# Mutations at the interface of a nanobody and a bacterial thioesterase

The target, a bacterial thioesterase or possibly one domain of it, has the sequence: MKEKQKSFEVKIKVPFFDLDPMQIVWHANYLNYFEIARAALFEHNGIDLYSFFEKYQLIFPIIKTSTKHVLPLRHNDEIICKATLVDAYVKLIVDFEIRKVTDGKICTRGRTEQVAVKIPGMEMLFSMPEEVRRAFGF

The starting nanobody has the sequence: EVQLVESGGGQVETGGSLRLSCQASGSVSGIILTAWFRQRPGKEREFVATIESLGGRTTYGSSVKGRFTISRDNAKSTVYLQMNSLKPEDTAVYYCYALLPESESWGQGTQVTVSS

Co-folded model of the target and the binder:
Amino acid sequence: MKEKQKSFEVKIKVPFFDLDPMQIVWHANYLNYFEIARAALFEHNGIDLYSFFEKYQLIFPIIKTSTKHVLPLRHNDEIICKATLVDAYVKLIVDFEIRKVTDGKICTRGRTEQVAVKIPGMEMLFSMPEEVRRAFGF
Amino acid sequence: EVQLVESGGGQVETGGSLRLSCQASGSVSGIILTAWFRQRPGKEREFVATIESLGGRTTYGSSVKGRFTISRDNAKSTVYLQMNSLKPEDTAVYYCYALLPESESWGQGTQVTVSS
């Protein structure tokens, strides 16, 4: 029996297109970095959320995002974004930590919360269905 | 309390294209996802496509996947449905839908008619 890995890191090089006029990463683009890391975490564990739509008619919209920015990111910064799956019983709760590769300093901490929604009725579920919870190792 | 107004419906020949728009107003920051549904004559309302407010992930019903594209313009609080390669079976009233944490909102619908 193979344990699911709760954390995964991805390396990202900050592109020019992510910058605001002050030449730092615009806060909305941090959500893209989080998505890259979350997708990598799920893929590493053999989890494809799109397959849950095909099999169970479930999608997992994000209902809450929080961020705390400590240091700015600039063009060509190399960062490591770590995604950690904290909970999968009621919501999918994923924590994020972004560090610069050069000095290991934390630049941003974040969290996303996703709920299960059943299609076509658009019913938000109060807990993760058992098949989803088990797929995440909870 | 989110209000949704659809536009862009009309008549088109088989193989044609239309773009529907859904403009949201009111408490739009709380929208979790926006979706399109349609109701064909004599049929139940069916799912067409959805786009999540955060992250922009999209999901499509099997009958429209590859032909329809849902997208969003945040500056205009507007969600679009680009409908390509239209078929007579796509004739329906198309409804915009928004899901919020404790409520939902529907538009009044816009008619799409695809002629042979």
């Amino acid at each position: 029996m193979k344990e699911k890995q709760k954390s995964f890191e991805v390396k990202i090089k900050v592109p020019f297109f992510d910058l605001d006029p002050m030449q730092i990463v615009w806060h909305a683009n941090y959500l893209n970095y989080f998505e890259i890391a979350r997708a990598a975490l799920f893929e590493h564990n053999g989890i494809d959320l799109y397959s849950f739509f095909e099999k169970y008619q479930l999608i997992f919209p994000i209902i809450k995002t929080s961020t705390k920015h400590v240091l700015p990111l600039r063009h060509n910064d190399e960062i490591i974004c770590k995604a950690t799956l904290v909970d999968a019983y009621v919501k999918l709760i994923v924590d994020f930590e972004i560090r610069k590769v050069t000095d290991g300093k934390i630049c941003t901490r974040g969290r996303t919360e996703q709920v299960a929604v059943k299609i076509p009725g658009m019913e938000m579920l109060f807990s993760m269905p058992e098949e989803v919870r088990r797929a995440f190792g909870f | 309390e989110v209000q949704l107004v659809e536009s862009g419906g009309g008549q088109v020949e088989t193989g044609g294209s239309l773009r529907l728009s859904c403009q949201a107003s009111g408490s739009v920051s709380g929208i979790i996802l926006t979706a399109w549904f349609r109701q064909r004559p004599g049929k139940e309302r069916e799912f067409v496509a959805t786009i999540e407010s955060l992250g922009g992930r999209t999901t499509y019903g099997s009958s429209v996947k590859g032909r329809f594209t849902i997208s969003r313009d945040n500056a205009k609080s507007t969600v679009y449905l680009q409908m390509n390669s239209l078929k007579p079976e796509d004739t329906a009233v198309y409804y915009c839908y928004a899901l919020l944490p404790e409520s939902e909102s529907w538009g009044q619908g816009t008619q799409v008619t695809v002629s042979s």

The target site centres on two largely nonpolar stretches, Ile59 to Ile63 and Val117 to Met124, bordered by helices carrying Leu31, Glu35, Arg38, Tyr50, Phe53 and Glu54. Numbering is sequential along each chain and follows no antibody scheme. All structures and effects are computed, from comparisons of predicted interfaces, and none is measured. Mutations are made in the nanobody, and each mutant is compared with its parent, the best design at that point.

## L99F and L100D

In CDR3, Leu99 rests against the target's Met124, which Leu100 only grazes. With L99F and L100D, the binder is predicted to end up binding far worse. No reliable complex emerges. A rigid ring may fit poorly at 99, or a charge at 100, but the effects cannot be separated.

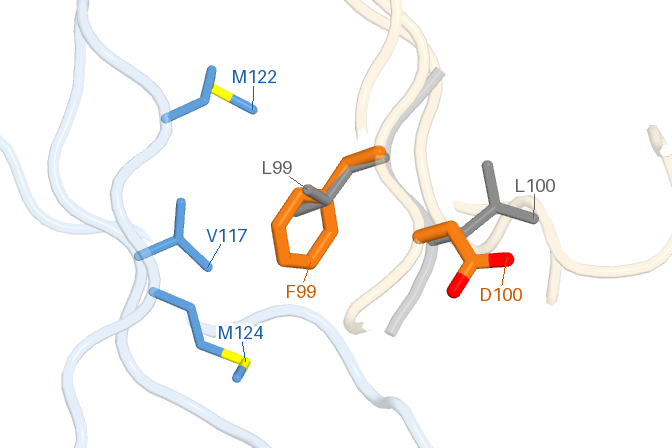
L99F and L100D near the target's Val117, Met122 and Met124, with old side chains gray, new ones orange and target residues blue. In every panel, a dashed line is a polar contact in that particular model; the description keeps to bonds found in a majority of the models.

## L33R and T59S

Leu33 in CDR1 lies on the target's Pro61 and Met122, and Thr59 in CDR2 on its Phe53 and Ile59. With L33R and T59S in place, the binder appears to underperform the parent badly in the prediction. Its placement is uncertain. Arginine plausibly forces a charge among nonpolar groups, while serine gives up a methyl group.

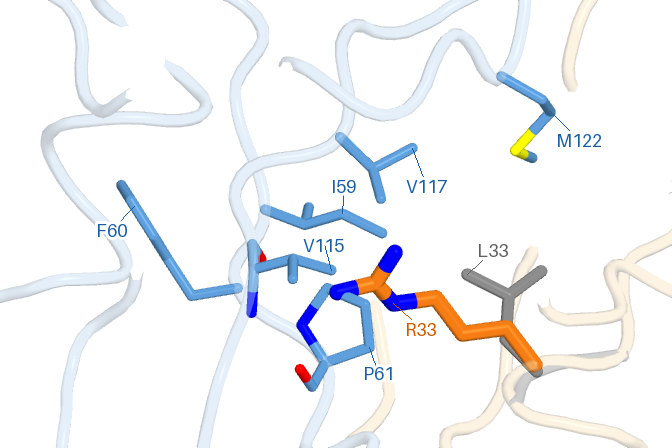
L33R, overlaid on the parent's pose, with the target's Ile59, Pro61 and Met122.

## I32L

Ile32 in CDR1 contacts the target's Pro61, Ile63 and Met124. With I32L, the target is expected to be engaged far worse than by the parent. The mutant finds no dependable pose. Since the residues are isomers, shape seems to matter here, perhaps specifically isoleucine's branch near the backbone.

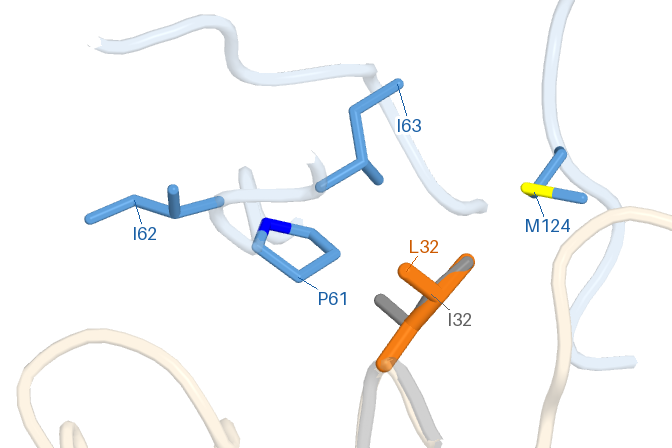
I32L, overlaid on the parent's pose, with the target's Pro61, Ile62, Ile63 and Met124.

## L33P and P101V

Leu33 covers the target's Pro61 and Met122, whereas Pro101 in CDR3 scarcely reaches Met124. As for L33P with P101V, modelled binding is much poorer. The complex is ill defined. Proline removes a backbone hydrogen-bond donor and could distort the end of CDR1, although the valine's share is unknown.

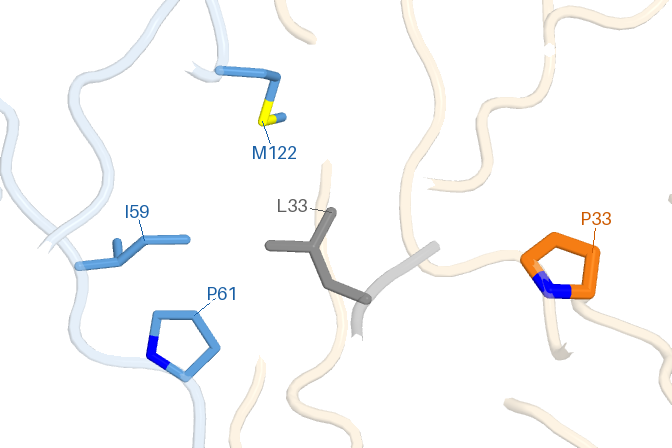
L33P, overlaid on the parent's pose, with the target's Ile59, Pro61 and Met122.

## I32F, T59S and P101Y

Ile32 meets the target's Pro61, Ile63 and Met124, Thr59 meets Phe53 and Ile59, and Pro101 brushes Met124. Carrying I32F, T59S and P101Y, the binder is predicted to fall far behind the parent. No trustworthy pose results. The rings may crowd the interface, and replacing Ile32 has already proved costly alone.

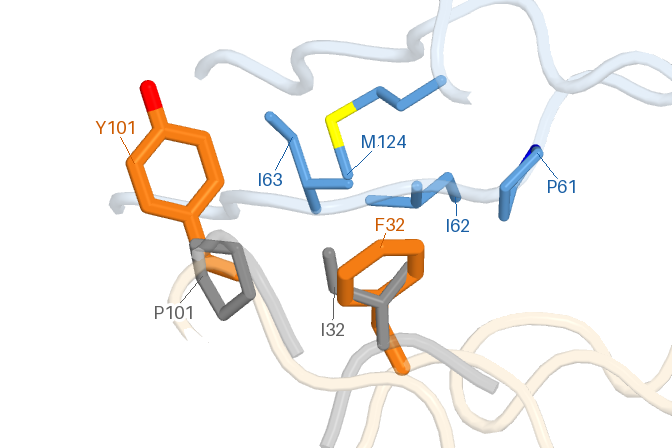
I32F and P101Y with the target's Pro61, Ile62, Ile63 and Met124.

## E52D

Glu52 in CDR2 leans on the target's Pro61. With E52D, computed engagement of the target is far worse than the parent's. The mutant cannot be placed with confidence. Charge is conserved, so glutamate's extra methylene probably matters, either covering the proline or holding the carboxylate clear of it.

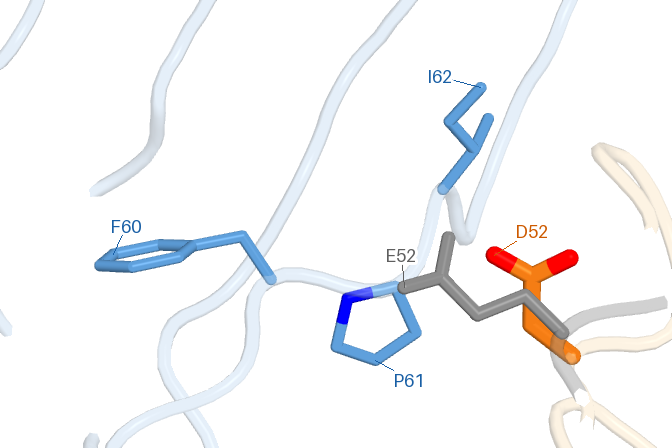
E52D with the target's Phe60, Pro61 and Ile62.

## P101I

Pro101 makes only glancing contact with the target's Met124. As for P101I, the binder is predicted to end up binding better. Ile101 reaches the target's Ile63, and the gain likely comes from burying this aliphatic surface. The earlier valine and tyrosine came with other mutations, so they say little about this position. The mutant becomes the parent.

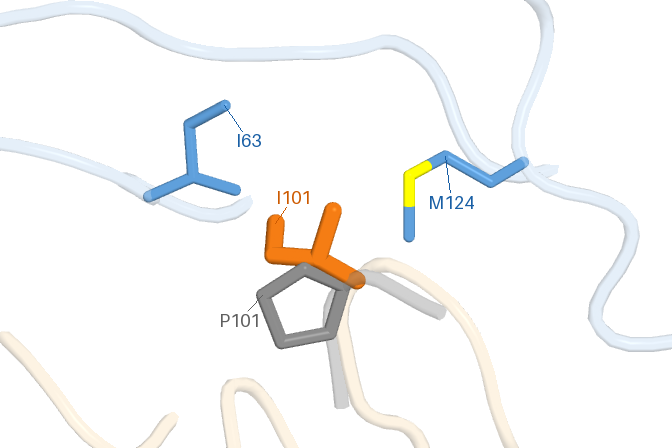
P101I with the target's Ile63 and Met124.

## L33V and L99M

In this parent, Leu33 touches the target's Pro61 and Met122, and Leu99 touches Val117 and Met124. With L33V and L99M in place, the binder is expected to outbind the parent. Both residues keep their partners, while Val33 adds the target's Ile59 and Met99 adds Met122. The binder's Thr59 exchanges Ile59 for Tyr50, and its Phe47 leaves Met122. A compact valine and a flexible methionine may let the surfaces settle together, though neither can be credited alone. Both are carried forward.

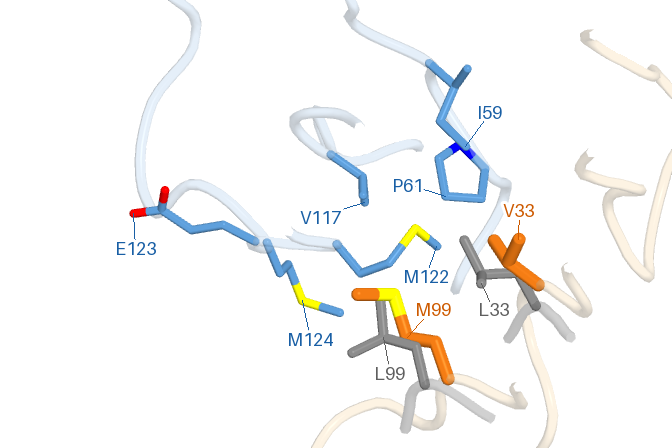
L33V and L99M with the target's Ile59, Pro61, Val117, Met122 and Met124.

## L100Q

Leu100 lies at the margin, just skimming the target's Met124. With L100Q, the target is predicted to be engaged far worse than by the parent. Gln100 is equally peripheral, and the binder's Thr59 loses Tyr50. These contacts do not explain so large a loss. Leucine may support the conformation of CDR3, which would also fit the earlier result with L100D.

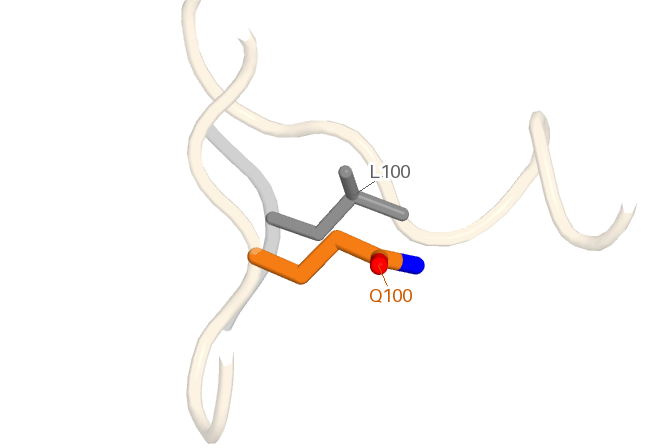
L100Q, with no target residue close enough to be drawn.

## V33L, E52D and L54Y

Val33 contacts the target's Ile59, Pro61 and Met122, while in CDR2 Glu52 contacts Pro61 and Leu54 contacts Ile62. As for V33L, E52D and L54Y together, predicted binding is far worse. Leu33 loses Ile59, and the binder's Thr59 returns there from Tyr50. Asp52 keeps Pro61, and Tyr54 spans the target's Ile62 and Thr65. E52D, damaging alone, is a likely contributor.

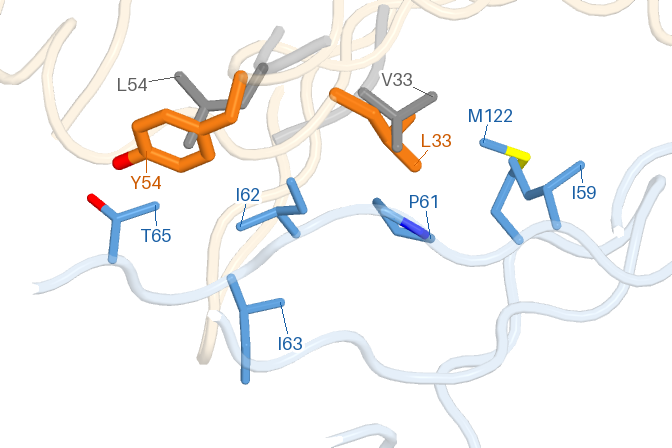
V33L and L54Y with the target's Ile59, Pro61, Ile62, Thr65 and Met122.

## V33P, T59R and Y97V

Val33 sits on the target's Ile59, Pro61 and Met122, Thr59 on Tyr50 and Phe53, and Tyr97, at the base of CDR3, on Met122. With V33P, T59R and Y97V in place, the modelled binder trails the parent by a wide margin. It has no settled pose. Proline may strain the backbone, arginine may crowd the aromatic rings, and valine may fall short of Met122.

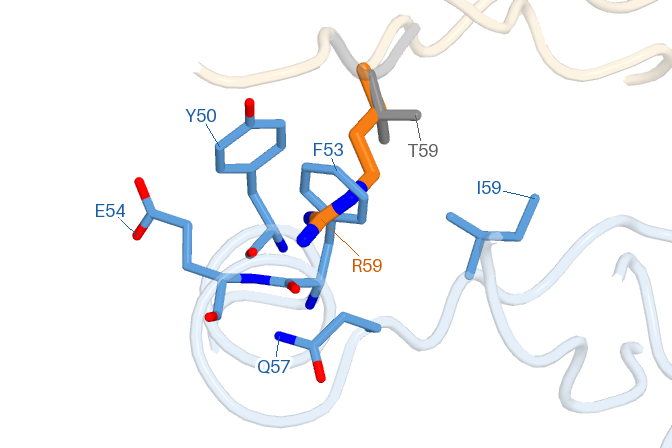
T59R, overlaid on the parent's pose, with the target's Tyr50, Phe53, Glu54 and Ile59.

## E52W, L54V and Y97N

Glu52, Leu54 and Tyr97 touch the target's Pro61, Ile62 and Met122, respectively. With E52W, L54V and Y97N, the target is expected to be engaged much less well. The predicted arrangement is unreliable. Tryptophan may be too bulky, while the other mutations withdraw nonpolar surface, and any of them could be responsible.

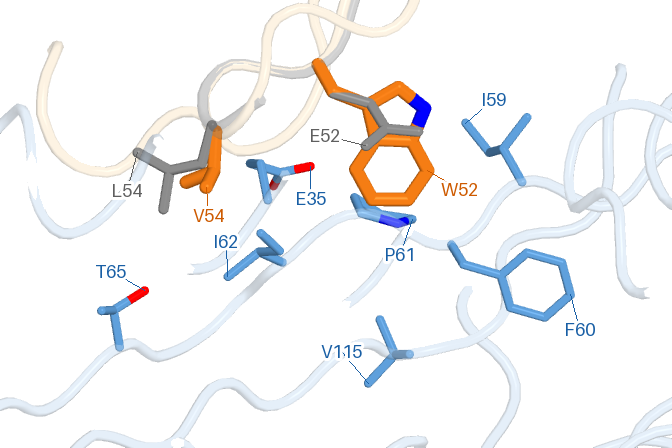
E52W and L54V, overlaid on the parent's pose, with the target's Glu35, Phe60, Pro61 and Ile62.

## G55D and Y97G

Gly55 in CDR2 only just approaches the target's Glu35, and Tyr97 rests on Met122. As for G55D with Y97G, the binder ends up with far weaker computed binding. No credible pose is found. Aspartate could be repelled by Glu35, and glycine leaves no side chain to cover Met122.

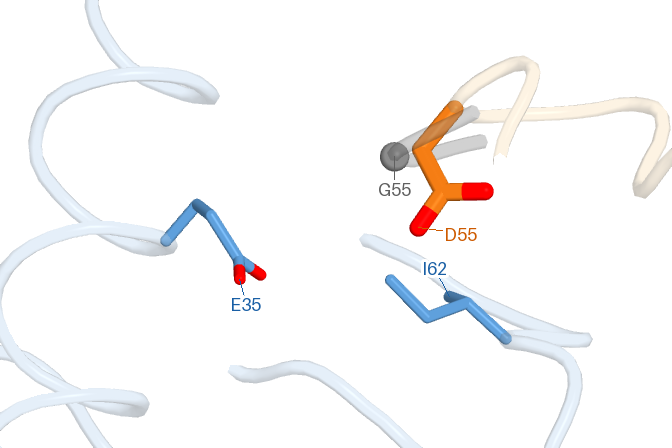
G55D with the target's Glu35 and Ile62.

## T58V

Thr58 in CDR2 has marginal contact with the target's Tyr50. With T58V in place, the binder appears to roughly match the parent in the prediction. Val58 remains marginal, suggesting that a hydroxyl and a methyl serve about equally here. The parent is retained.

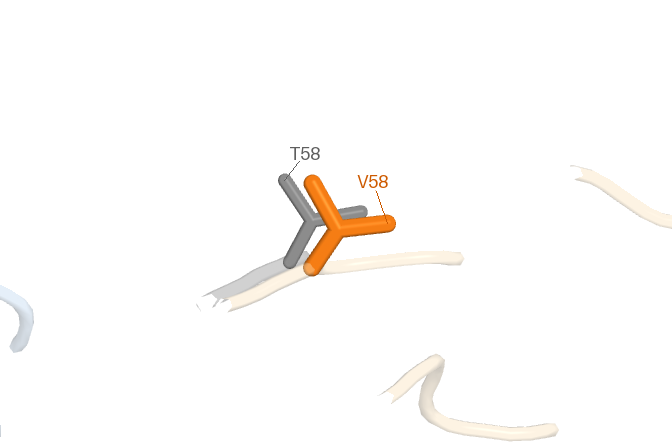
T58V, with no target residue near enough to be drawn.

## L54Y, Y97M and E104K

Leu54 touches the target's Ile62 and Tyr97 its Met122, while Glu104 in CDR3 has no stable target contact. With L54Y, Y97M and E104K, the target is predicted to be engaged better than by the parent. Tyr54 and Met97 preserve their predecessors' contacts, and Ile101 gains Met124. Lys104 lies along the target's Met122 and hydrogen bonds to the backbone of Gly121 and Met122.

Lysine can donate hydrogen bonds to carbonyls, as glutamate normally cannot, which offers a plausible though unisolated explanation. Methionine probably keeps the nonpolar reach that valine, asparagine and glycine lack at 97. The result also suggests that Tyr54 was not the main liability in its earlier combination. All three mutations pass to the new parent.

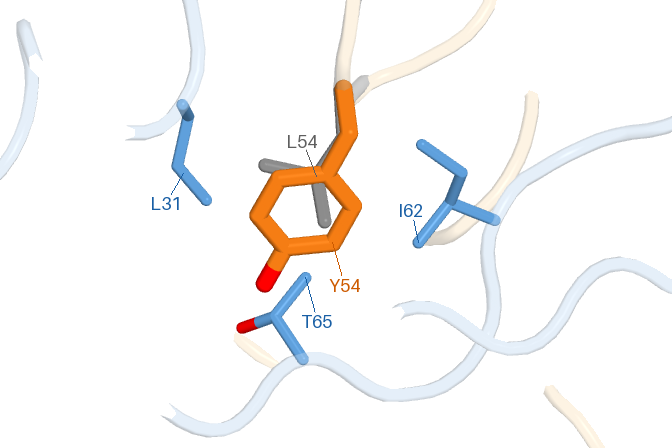
L54Y with the target's Leu31, Ile62 and Thr65.

## E52Y and G55F

Glu52 lies against the target's Pro61, and Gly55 at the fringe of Glu35. As for E52Y with G55F, the binder is predicted to end up binding worse. Yet contacts multiply. Tyr52 covers the target's Ile59, Phe60 and Pro61 and hydrogen bonds to the Phe60 backbone, while Phe55 meets Leu31, Glu35 and Ile62. Tyr54 gains the target's Thr65, and Arg57 is no longer close to the like-charged Arg38.

The contacts therefore do not explain the loss. Replacing glycine may strain CDR2, or a ring may shield Glu35 from water. The parent stands.

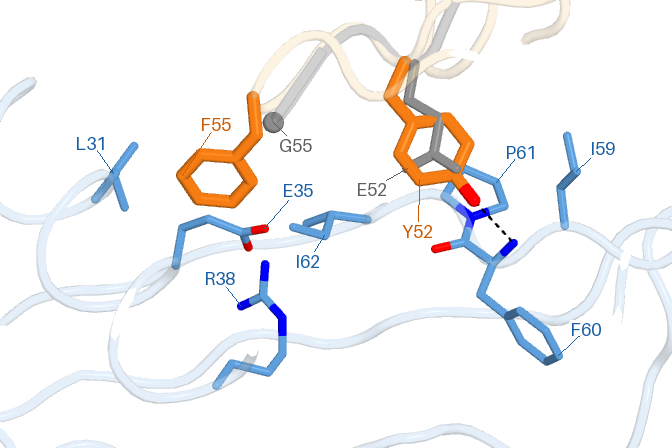
E52Y and G55F with the target's Leu31, Glu35, Arg38, Phe60, Pro61 and Ile62.

## The resulting design

The best design combines L33V, L54Y, Y97M, L99M, P101I and E104K. It has a confidently modelled interface and is predicted to bind far better than the starting nanobody.

Its sequence is: EVQLVESGGGQVETGGSLRLSCQASGSVSGIIVTAWFRQRPGKEREFVATIESYGGRTTYGSSVKGRFTISRDNAKSTVYLQMNSLKPEDTAVYYCMAMLIESKSWGQGTQVTVSS

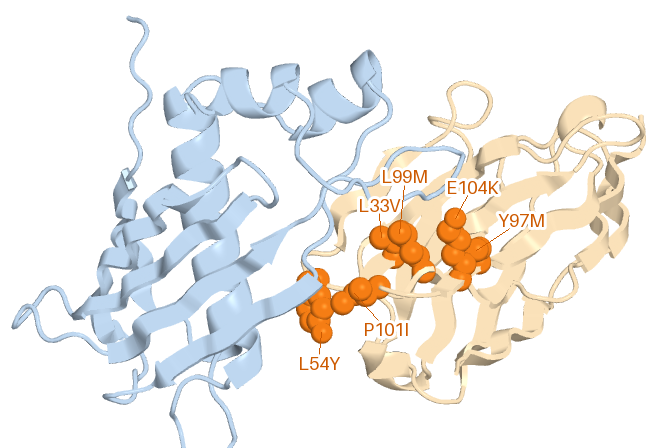
The final complex, with the target pale blue, the binder pale orange and side chains that differ from the start as orange spheres.

## What the predictions favor at this site

The predictions favor close nonpolar cover of both central stretches. The binder's Val33 fits against the target's Ile59, Pro61 and Met122, Ile32 and Ile101 meet Ile63, and Tyr54 covers Ile62. The target's Met122 is a hub, also enclosed by Phe37, Met97, Met99 and Lys104, with Met99 extending to Val117 and Met124. The binder's Phe47 and Thr59 hold the target's Phe53.

Polar contacts belong around this core. The binder's Lys104 bonds to the target backbone, Arg57 pairs with Glu35, and Lys65 bonds to Tyr50 and pairs with Glu54, although Arg57 and Lys65 are never varied.

The predictions argue for keeping the binder's Ile32, Glu52 and Leu100, where even single modest substitutions cost heavily, whereas position 58 accepts threonine or valine. On the weaker evidence of combined mutations, they disfavor arginine or proline at 33, short side chains at 97, and replacement of Gly55 or Thr59. Aromatic bulk at 52 and 55 is also disfavored, even when it adds contacts.